# Substitutions in an antibody Fv directed at a Bacillota phage regulatory protein

Target, a phage regulatory protein from Bacillota: MGDVELRKLRTKLGYTQETLGERIGVEQPYISRLENGEIEFMTIGKLKKLSHALQVHPVKLLEILLKEERKGKKNGCL

Starting Fv: VH: QVQLVQSGAEVKKPGASVKVSCKGSGYTFTDLAIHWVRQAPGQRLEWIGEILTFSGKAKYNQKFKGRVTLTVDISASTAYMELSSLRSEDTAVYYCARPGDYDFERSTEIWGQGTLVTVSS VL: DVVMTQSPLSLPVTPGEPASISCRSSQSLEVAKDINYLNWYLQKPGQSPQLLIYGASNRVSGVPDRFSGSGSGTDFTLKISRVEAEDVGVYYCMQFLQMPFTFGQGTKVEIK

Predicted structure:
């Protein structure tokens, strides 16, 4: 695997989007949007909870999320 | 000075129940889960389960087949592990542990001092 | 359950000499490049376990430089470059990818 994908990390840990959402106190669409690179609405508090649920240091998790955002925006060349 | 302080040693007969407490201090209790782990004499560490302190939701090692119940009292910053239908094989030191707090300067995992539970007839 | 296997189970060492402990998992613990769900613990005599290395290779703050972790997938190694008397105890690897989380058998390090 070249790049880390949030979806793959979640599924490898045995979560559905719904069960991961339950673990951090959000609804399934919240997780879906994160996995599609929509991260601008995320708070530091949610980042910490997600870091806990995925058992990855929050700095590493932020790196993963920023890569997801770039993938979601790769077609945004002006 | 983050610490987890557990209740004292217990001696029980087979078939009884035991409830071990784990009081957290020095951090925001609801920020981090509490895990429970045991170690029987001469044996490896064995994970019992995890409780999310903010919600009270728990996950358990299936080996315990519903004999274990994890709870929290947020107002007391205390987690509890109750193990029922005790067998002699449940004789072990029981630990609570808090995973690392990834605040930029203070990321560390903390373990309680352990609670010896002895099950003997 | 993921089976964790350590070797050796007993490791007598001379002070000042290196030590190496192997841990092998029955399933890959690597979910992405450089993300491995493997921790190393030391349990000193009469004490609770303490985390030394998280995520296969990351030293916990305050753990001496002589401790290092390496490996990925199914094969992991803990090295102590120069064993000191305070390093005696039982070392455990633990996987935390799949519940139930599971530990290796332990490696007892002692001064000979």
């Amino acid at each position: 695997m070249g790049d880390v994908e949030l979806r793959k990390l979640r599924t490898k840990l045995g979560y559905t989007q719904e069960t991961l959402g339950e673990r951090i106190g959000v609804e399934q669409p919240y997780i879906s949007r994160l996995e599609n690179g929509e991260i601008e609405f995320m708070t530091i508090g949610k980042l910490k909870k997600l870091s806990h649920a995925l058992q990855v240091h929050p700095v590493k998790l932020l790196e993963i999320l920023l890569k997801e955002e770039r993938k979601g925006k790769k077609n945004g060349c002006l | 000075q983050v610490q987890l302080v557990q209740s004292g040693a217990e001696v029980k007969k087979p078939g009884a129940s035991v409830k071990v407490s784990c009081k957290g201090s020095g951090y925001t209790f609801t920020d981090l889960a509490i895990h429970w782990v045991r170690q029987a004499p001469g044996q490896r560490l064995e994970w019992i389960g995890e409780i999310l302190t903010f919600s009270g939701k728990a996950k358990y090692n299936q080996k315990f087949k519903g004999r274990v119940t994890l709870t929290v009292d947020i107002s007391a910053s205390t987690a509890y592990m109750e193990l029922s239908s005790l067998r002699s094989e449940d004789t072990a030191v029981y630990y609570c542990a808090r995973p690392g707090d990834y605040d930029f300067e203070r990321s560390t995992e903390i373990w309680g001092q352990g609670t010896l539970v002895t099950v003997s007839s | 359950d993921v089976v964790m296997t350590q070797s050796p189970l007993s490791l007598p060492v001379t002070p000042g000499e290196p030590a190496s402990i192997s841990c092998r998992s029955s399933q890959s613990l690597e979910v992405a490049k450089d993300i491995n769900y493997l921790n190393w613990y030391l349990q000193k005599p009469g004490q609770s376990p303490q985390l030394l290395i998280y995520g296969a290779s990351n030293r916990v703050s305050g753990v001496p430089d002589r401790f290092s972790g390496s490996g990925s997938g199914t094969d992991f190694t803990l090295k102590i470059s120069r064993v000191e008397a305070e390093d005696v105890g039982v070392y455990y690897c633990m996987q935390f990818l799949q519940m139930p989380f599971t530990f290796g058998q332990g490696t007892k390090v002692e001064i000979k």

The site combined helical target residues, including Leu9, Lys12, Leu13, Arg23, Lys48 and His52, with a loop running from Gln55 to His57. Binder residues are labelled heavy or light and numbered sequentially along each chain; residues without a chain label belong to the target. All structures and binding outcomes came from computational prediction, and none was measured. Each candidate was made from, and compared with, the best design up to that point, called the reference.

## The light-chain face at Gln55 and the heavy-chain contact at His52

The first candidate was heavy L32Y/light Y37V. Heavy Leu32 had rested against His52, while light Tyr37 had contacted Leu9, Leu13 and Gln55 and hydrogen-bonded to the Leu54 backbone. The pair ranked worse. Heavy Tyr32 found no stable partner, and light Val37 retained only Leu13. These losses probably outweighed gains elsewhere, including a salt bridge from heavy Asp31 to Lys49, but the two effects could not be separated.

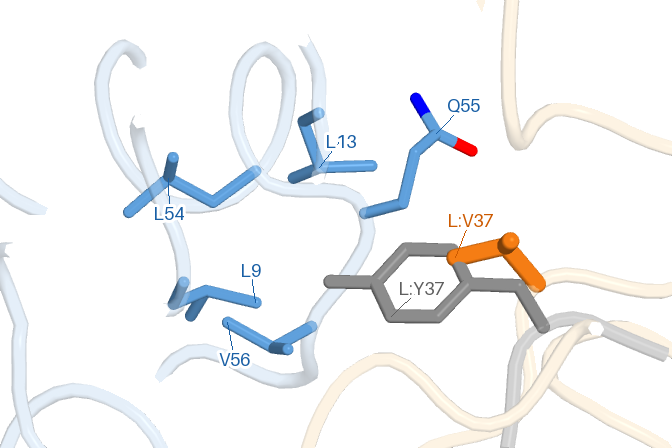
Light Y37V is shown with Leu9, Leu13, Leu54, Gln55 and Val56, with the old side chain gray, the new one orange and target residues blue. Here and below, any dashes link polar atoms that lie close in one sampled model; some don't hold up in repeat predictions, and the text doesn't count them.

Light F101Y added a hydroxyl to a CDR-L3 ring that had only grazed Gln55. Predicted affinity was essentially unchanged. The tyrosine hydrogen-bonded to Gln55, but light Tyr37 lost its contact with Leu9, which may have offset the gain.

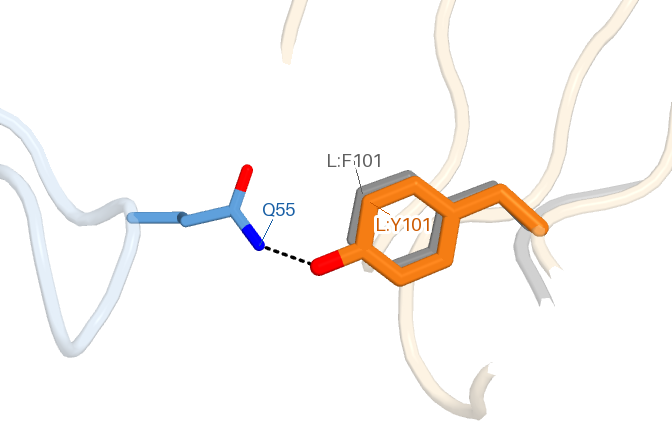
Light F101Y is shown beside Gln55.

Light Y37F removed the hydroxyl from the CDR-L1 tyrosine that met Leu9, Leu13, Gln55 and the Leu54 backbone. The modelled interface deteriorated sharply, and the Fv could not be placed reliably. The hydrogen bond may have helped to anchor this loop. Its loss did not explain the size of the fall, however, since the earlier valine also lacked a hydroxyl.

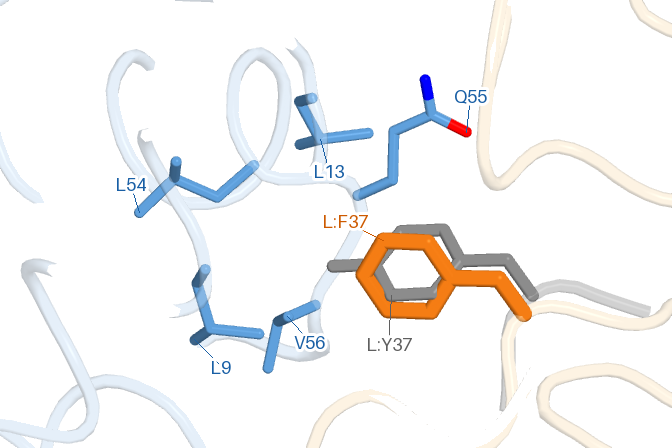
Light Y37F is shown among Leu9, Leu13, Leu54, Gln55 and Val56.

## The contacts around Lys48 and Lys60

In CDR-H3, heavy D103Q replaced an aspartate that formed a salt bridge with Lys48. The candidate ranked about level with the reference. Glutamine still lay against Lys48, while heavy Phe54 gained Gly25 and heavy Tyr102 gained Val56. Either the charge pair contributed little or the added packing compensated for it.

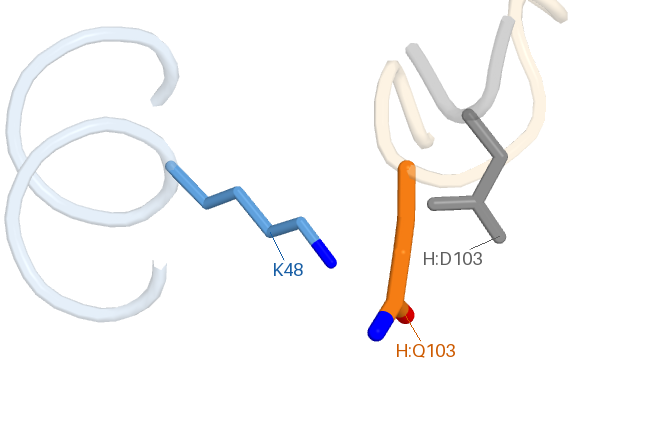
Heavy D103Q is shown beside Lys48.

Heavy D31F/light I35V altered a CDR-H1 aspartate at the fringe of His52 and a CDR-L1 isoleucine lying against Lys60. Predicted affinity fell. The phenylalanine reached Lys49 and the valine kept Lys60, so the contacts offered no clear explanation. Removing a negative charge near lysines and shortening a hydrophobic side chain were both possible costs.

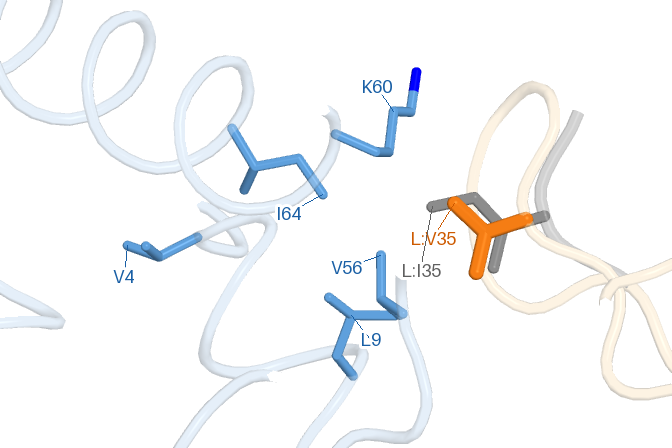
Light I35V is shown with Val4, Leu9, Val56, Lys60 and Ile64.

## The heavy-chain loops facing Arg23, His52 and Pro58

Heavy L52Y enlarged the CDR-H2 leucine that rested on Arg23. This candidate ranked far worse and yielded no dependable binding geometry. The ring may have been too bulky for the space beside Arg23, which also paired with heavy Glu50.

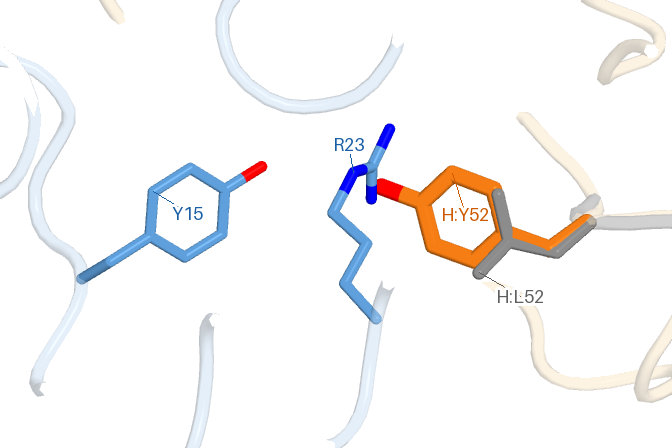
Heavy L52Y is overlaid on the earlier design's pose near Tyr15 and Arg23.

In the same loop, heavy F54Q exchanged a ring that brushed Arg23 and Ile24 for a neutral amide. The modelled interface deteriorated. Glutamine made no persistent contact, suggesting that it surrendered a little packing and supplied nothing in return.

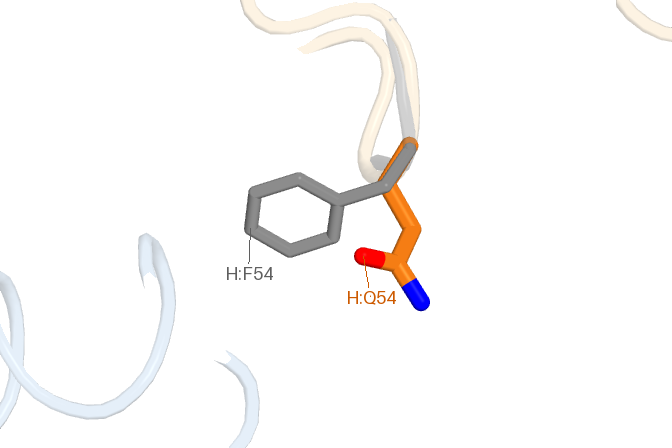
Heavy F54Q is shown with the old binder overlaid on the new pose and no target residue near enough to draw.

Heavy Y102Q removed the CDR-H3 ring that lay against His57 and Pro58. Predicted affinity fell steeply, and the placement of the Fv became uncertain. Aromatic rings offer a broad face to histidine and proline, which a flexible amide probably could not match.

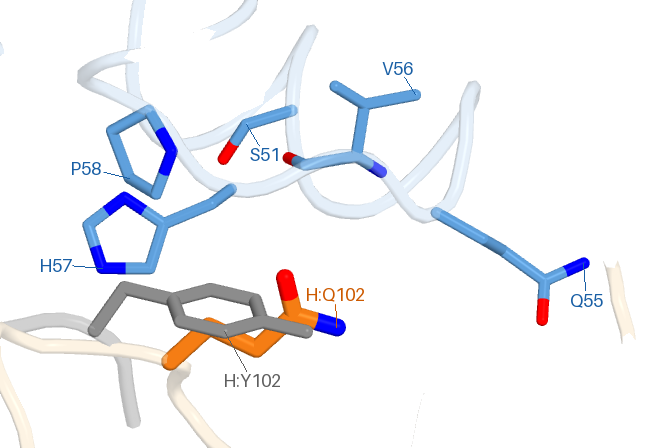
Heavy Y102Q is shown with Ser51, Gln55, Val56, His57 and Pro58.

Heavy L52D/heavy Y102K put charges in place of the leucine on Arg23 and the tyrosine on His57 and Pro58. The pair ranked far worse, with no reliable model of the complex. Aspartate could in principle have paired with Arg23, but both substitutions sacrificed packing surface, and either might have been responsible.

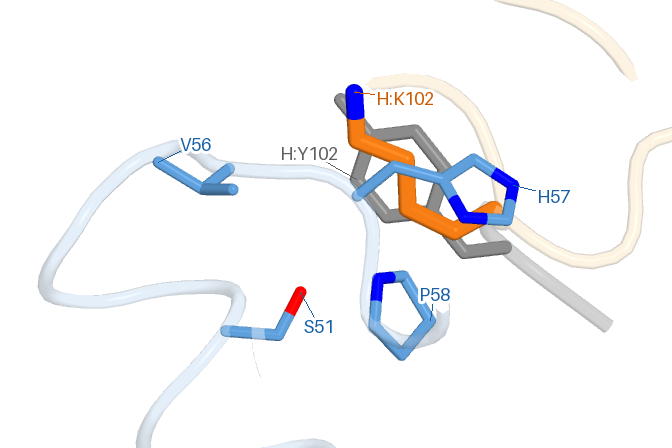
Heavy Y102K is overlaid on the earlier design's pose near Ser51, Val56, His57 and Pro58.

Heavy L32Y was then made alone, at the CDR-H1 leucine touching His52. Predicted affinity fell, and the complex was too uncertain for contacts to be assigned. This substitution was therefore unfavorable even without light Y37V, perhaps because the smaller leucine fitted His52 more comfortably.

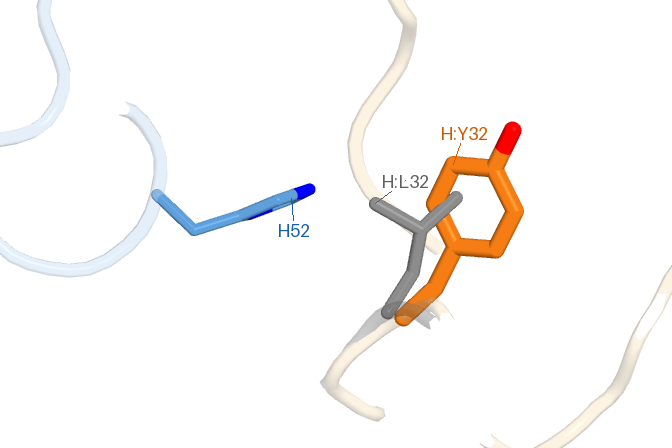
Heavy L32Y is overlaid on the earlier design's pose beside His52.

## CDR-L1 and the amino-terminal helix

Light A32I, still on the starting background, enlarged an alanine that contacted Val4. The modelled interface improved markedly, and this candidate became the reference. Isoleucine lay against Glu5, Lys8, Leu9 and Ile64, while light Ile35 gained Val56. The branched side chain apparently covered a nonpolar patch beyond the reach of alanine, formed by two aliphatic residues and the carbon stems of two charged ones.

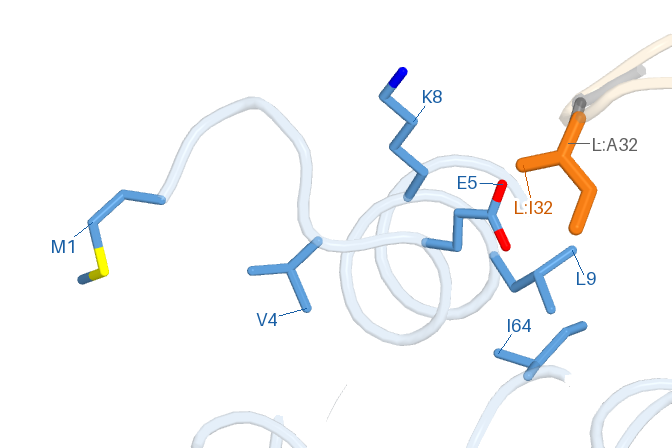
Light A32I is shown with Met1, Val4, Glu5, Lys8, Leu9 and Ile64.

Light I32L/light Y37V changed that isoleucine together with the tyrosine spanning Leu9, Leu13, Leu54 and Gln55. A large fall in predicted affinity followed. Leucine kept Glu5 and Leu9 but lost Lys8 and Ile64, and valine touched only Gln55. Light Val31 also lost Lys8, although heavy Phe54 gained Ile24. Thinner CDR-L1 packing and the missing hydrogen bond were likely causes, with neither substitution isolated.

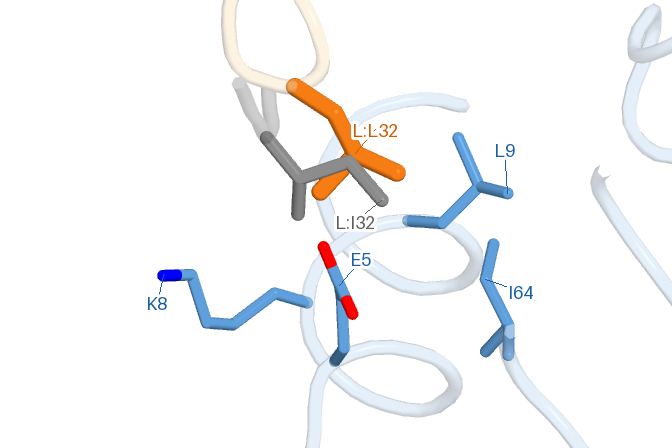
Light I32L is shown with Glu5, Lys8, Leu9 and Ile64.

## CDR-H2 and CDR-L3

Heavy E50S/heavy F54Y altered two partners of Arg23: the glutamate that formed a salt bridge with it and the phenylalanine that now rested against it. The candidate ranked far worse, and no trustworthy pose emerged. Loss of the charge pair was a plausible cause, although an effect of the added tyrosine hydroxyl could not be excluded.

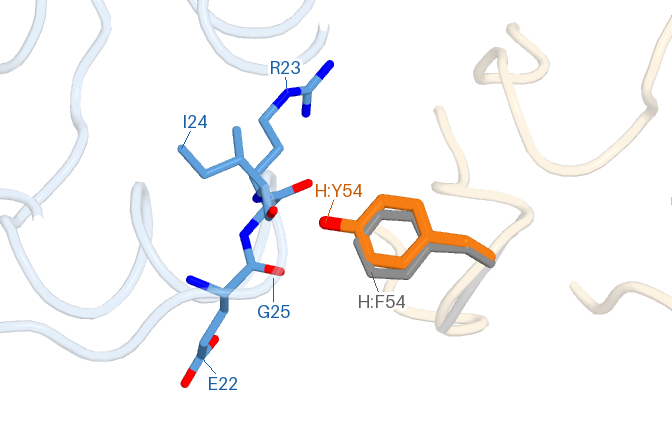
Heavy F54Y is overlaid on the earlier design's pose near Glu22, Arg23, Ile24 and Gly25.

Heavy F54E/light F96T replaced two phenylalanines, which had lain against Arg23 and Gln55 respectively. Predicted affinity rose, and both substitutions joined light A32I in the reference. Heavy Glu54 formed a salt bridge with Lys49, light Thr96 hydrogen-bonded to Gln55 through both backbone and side chain, and heavy Tyr102 gained Ser51. Matched polar interactions seemed to repay the loss of the rings, with glutamate offering a charge that the earlier glutamine lacked. Neither substitution could be credited alone.

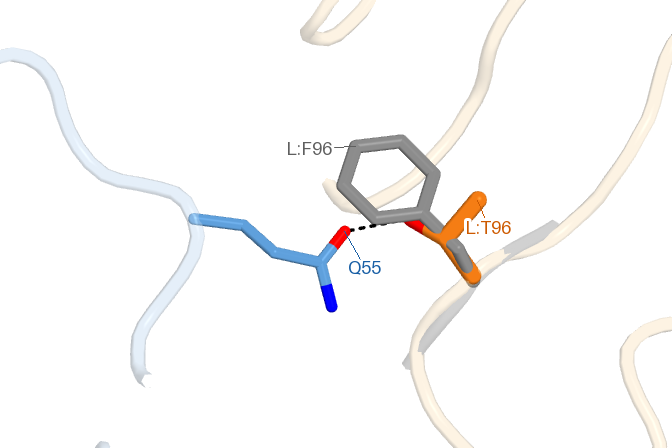
Light F96T is shown beside Gln55.

## Heavy-chain positions at the margin of the interface

Heavy G100I added a side chain to a CDR-H3 glycine that scarcely reached His52. The candidate ranked better and became the reference. Isoleucine remained just as marginal to His52, but heavy Tyr102 exchanged Ser51 for Val56, and heavy Asp103 settled against Lys48 and regained the salt bridge seen in the starting design. The benefit was probably indirect, with a less flexible residue steadying the loop.

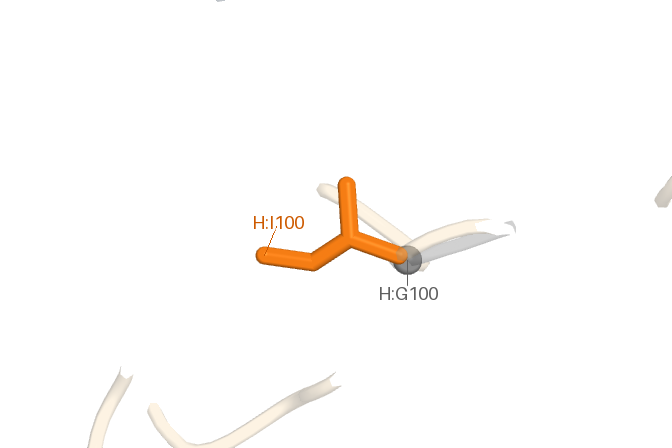
Heavy G100I is shown with no target residue near enough to draw.

In CDR-H1, heavy A33V enlarged an alanine in glancing contact with Arg23. The ranking hardly moved, and the substitution was not retained. Valine engaged Arg23 no more closely, so its extra carbons apparently added little.

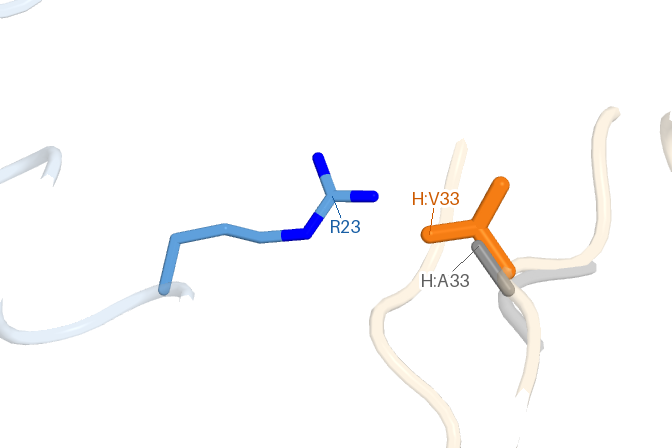
Heavy A33V is shown beside Arg23.

## The interface as a whole

The best design carried heavy F54E/heavy G100I/light A32I/light F96T. It ranked far better than the starting Fv, and its interface was predicted with confidence.

Final Fv: VH: QVQLVQSGAEVKKPGASVKVSCKGSGYTFTDLAIHWVRQAPGQRLEWIGEILTESGKAKYNQKFKGRVTLTVDISASTAYMELSSLRSEDTAVYYCARPIDYDFERSTEIWGQGTLVTVSS VL: DVVMTQSPLSLPVTPGEPASISCRSSQSLEVIKDINYLNWYLQKPGQSPQLLIYGASNRVSGVPDRFSGSGSGTDFTLKISRVEAEDVGVYYCMQTLQMPFTFGQGTKVEIK

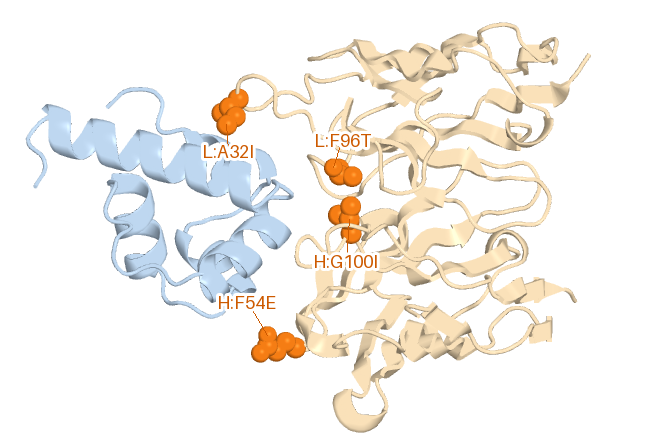
The whole final complex is shown with the target pale blue, the binder pale orange and side chains that differ from the start as orange spheres.

On the light chain, the predictions favored aliphatic coverage of the target's amino-terminal helix. Light Ile32, reaching Leu9 and Ile64, gave the clearest gain, with light Val31 and light Leu97 extending the patch. Light Tyr37 was preferred with both ring and hydroxyl intact, and a small hydrogen-bonding residue, light Thr96, suited Gln55 when introduced together with heavy Glu54.

On the heavy chain, they favored an aromatic heavy Tyr102 against His57 and Pro58, heavy Ile100 over glycine in the same loop, and the moderately sized heavy Leu32 and heavy Leu52 against His52 and Arg23. Complementary charges completed the modelled interface: heavy Glu50 with Arg23, heavy Glu54 with Lys49, heavy Lys57 with Glu22 and heavy Asp103 with Lys48, although glutamine served about as well as that aspartate.

The predictions disfavored tyrosine in place of either heavy-chain leucine, flexible polar replacements for heavy Tyr102, and candidates lacking light Tyr37 or heavy Glu50, the latter tested only in a pair. An added hydrogen bond or a larger side chain at the margin did not by itself ensure higher predicted affinity.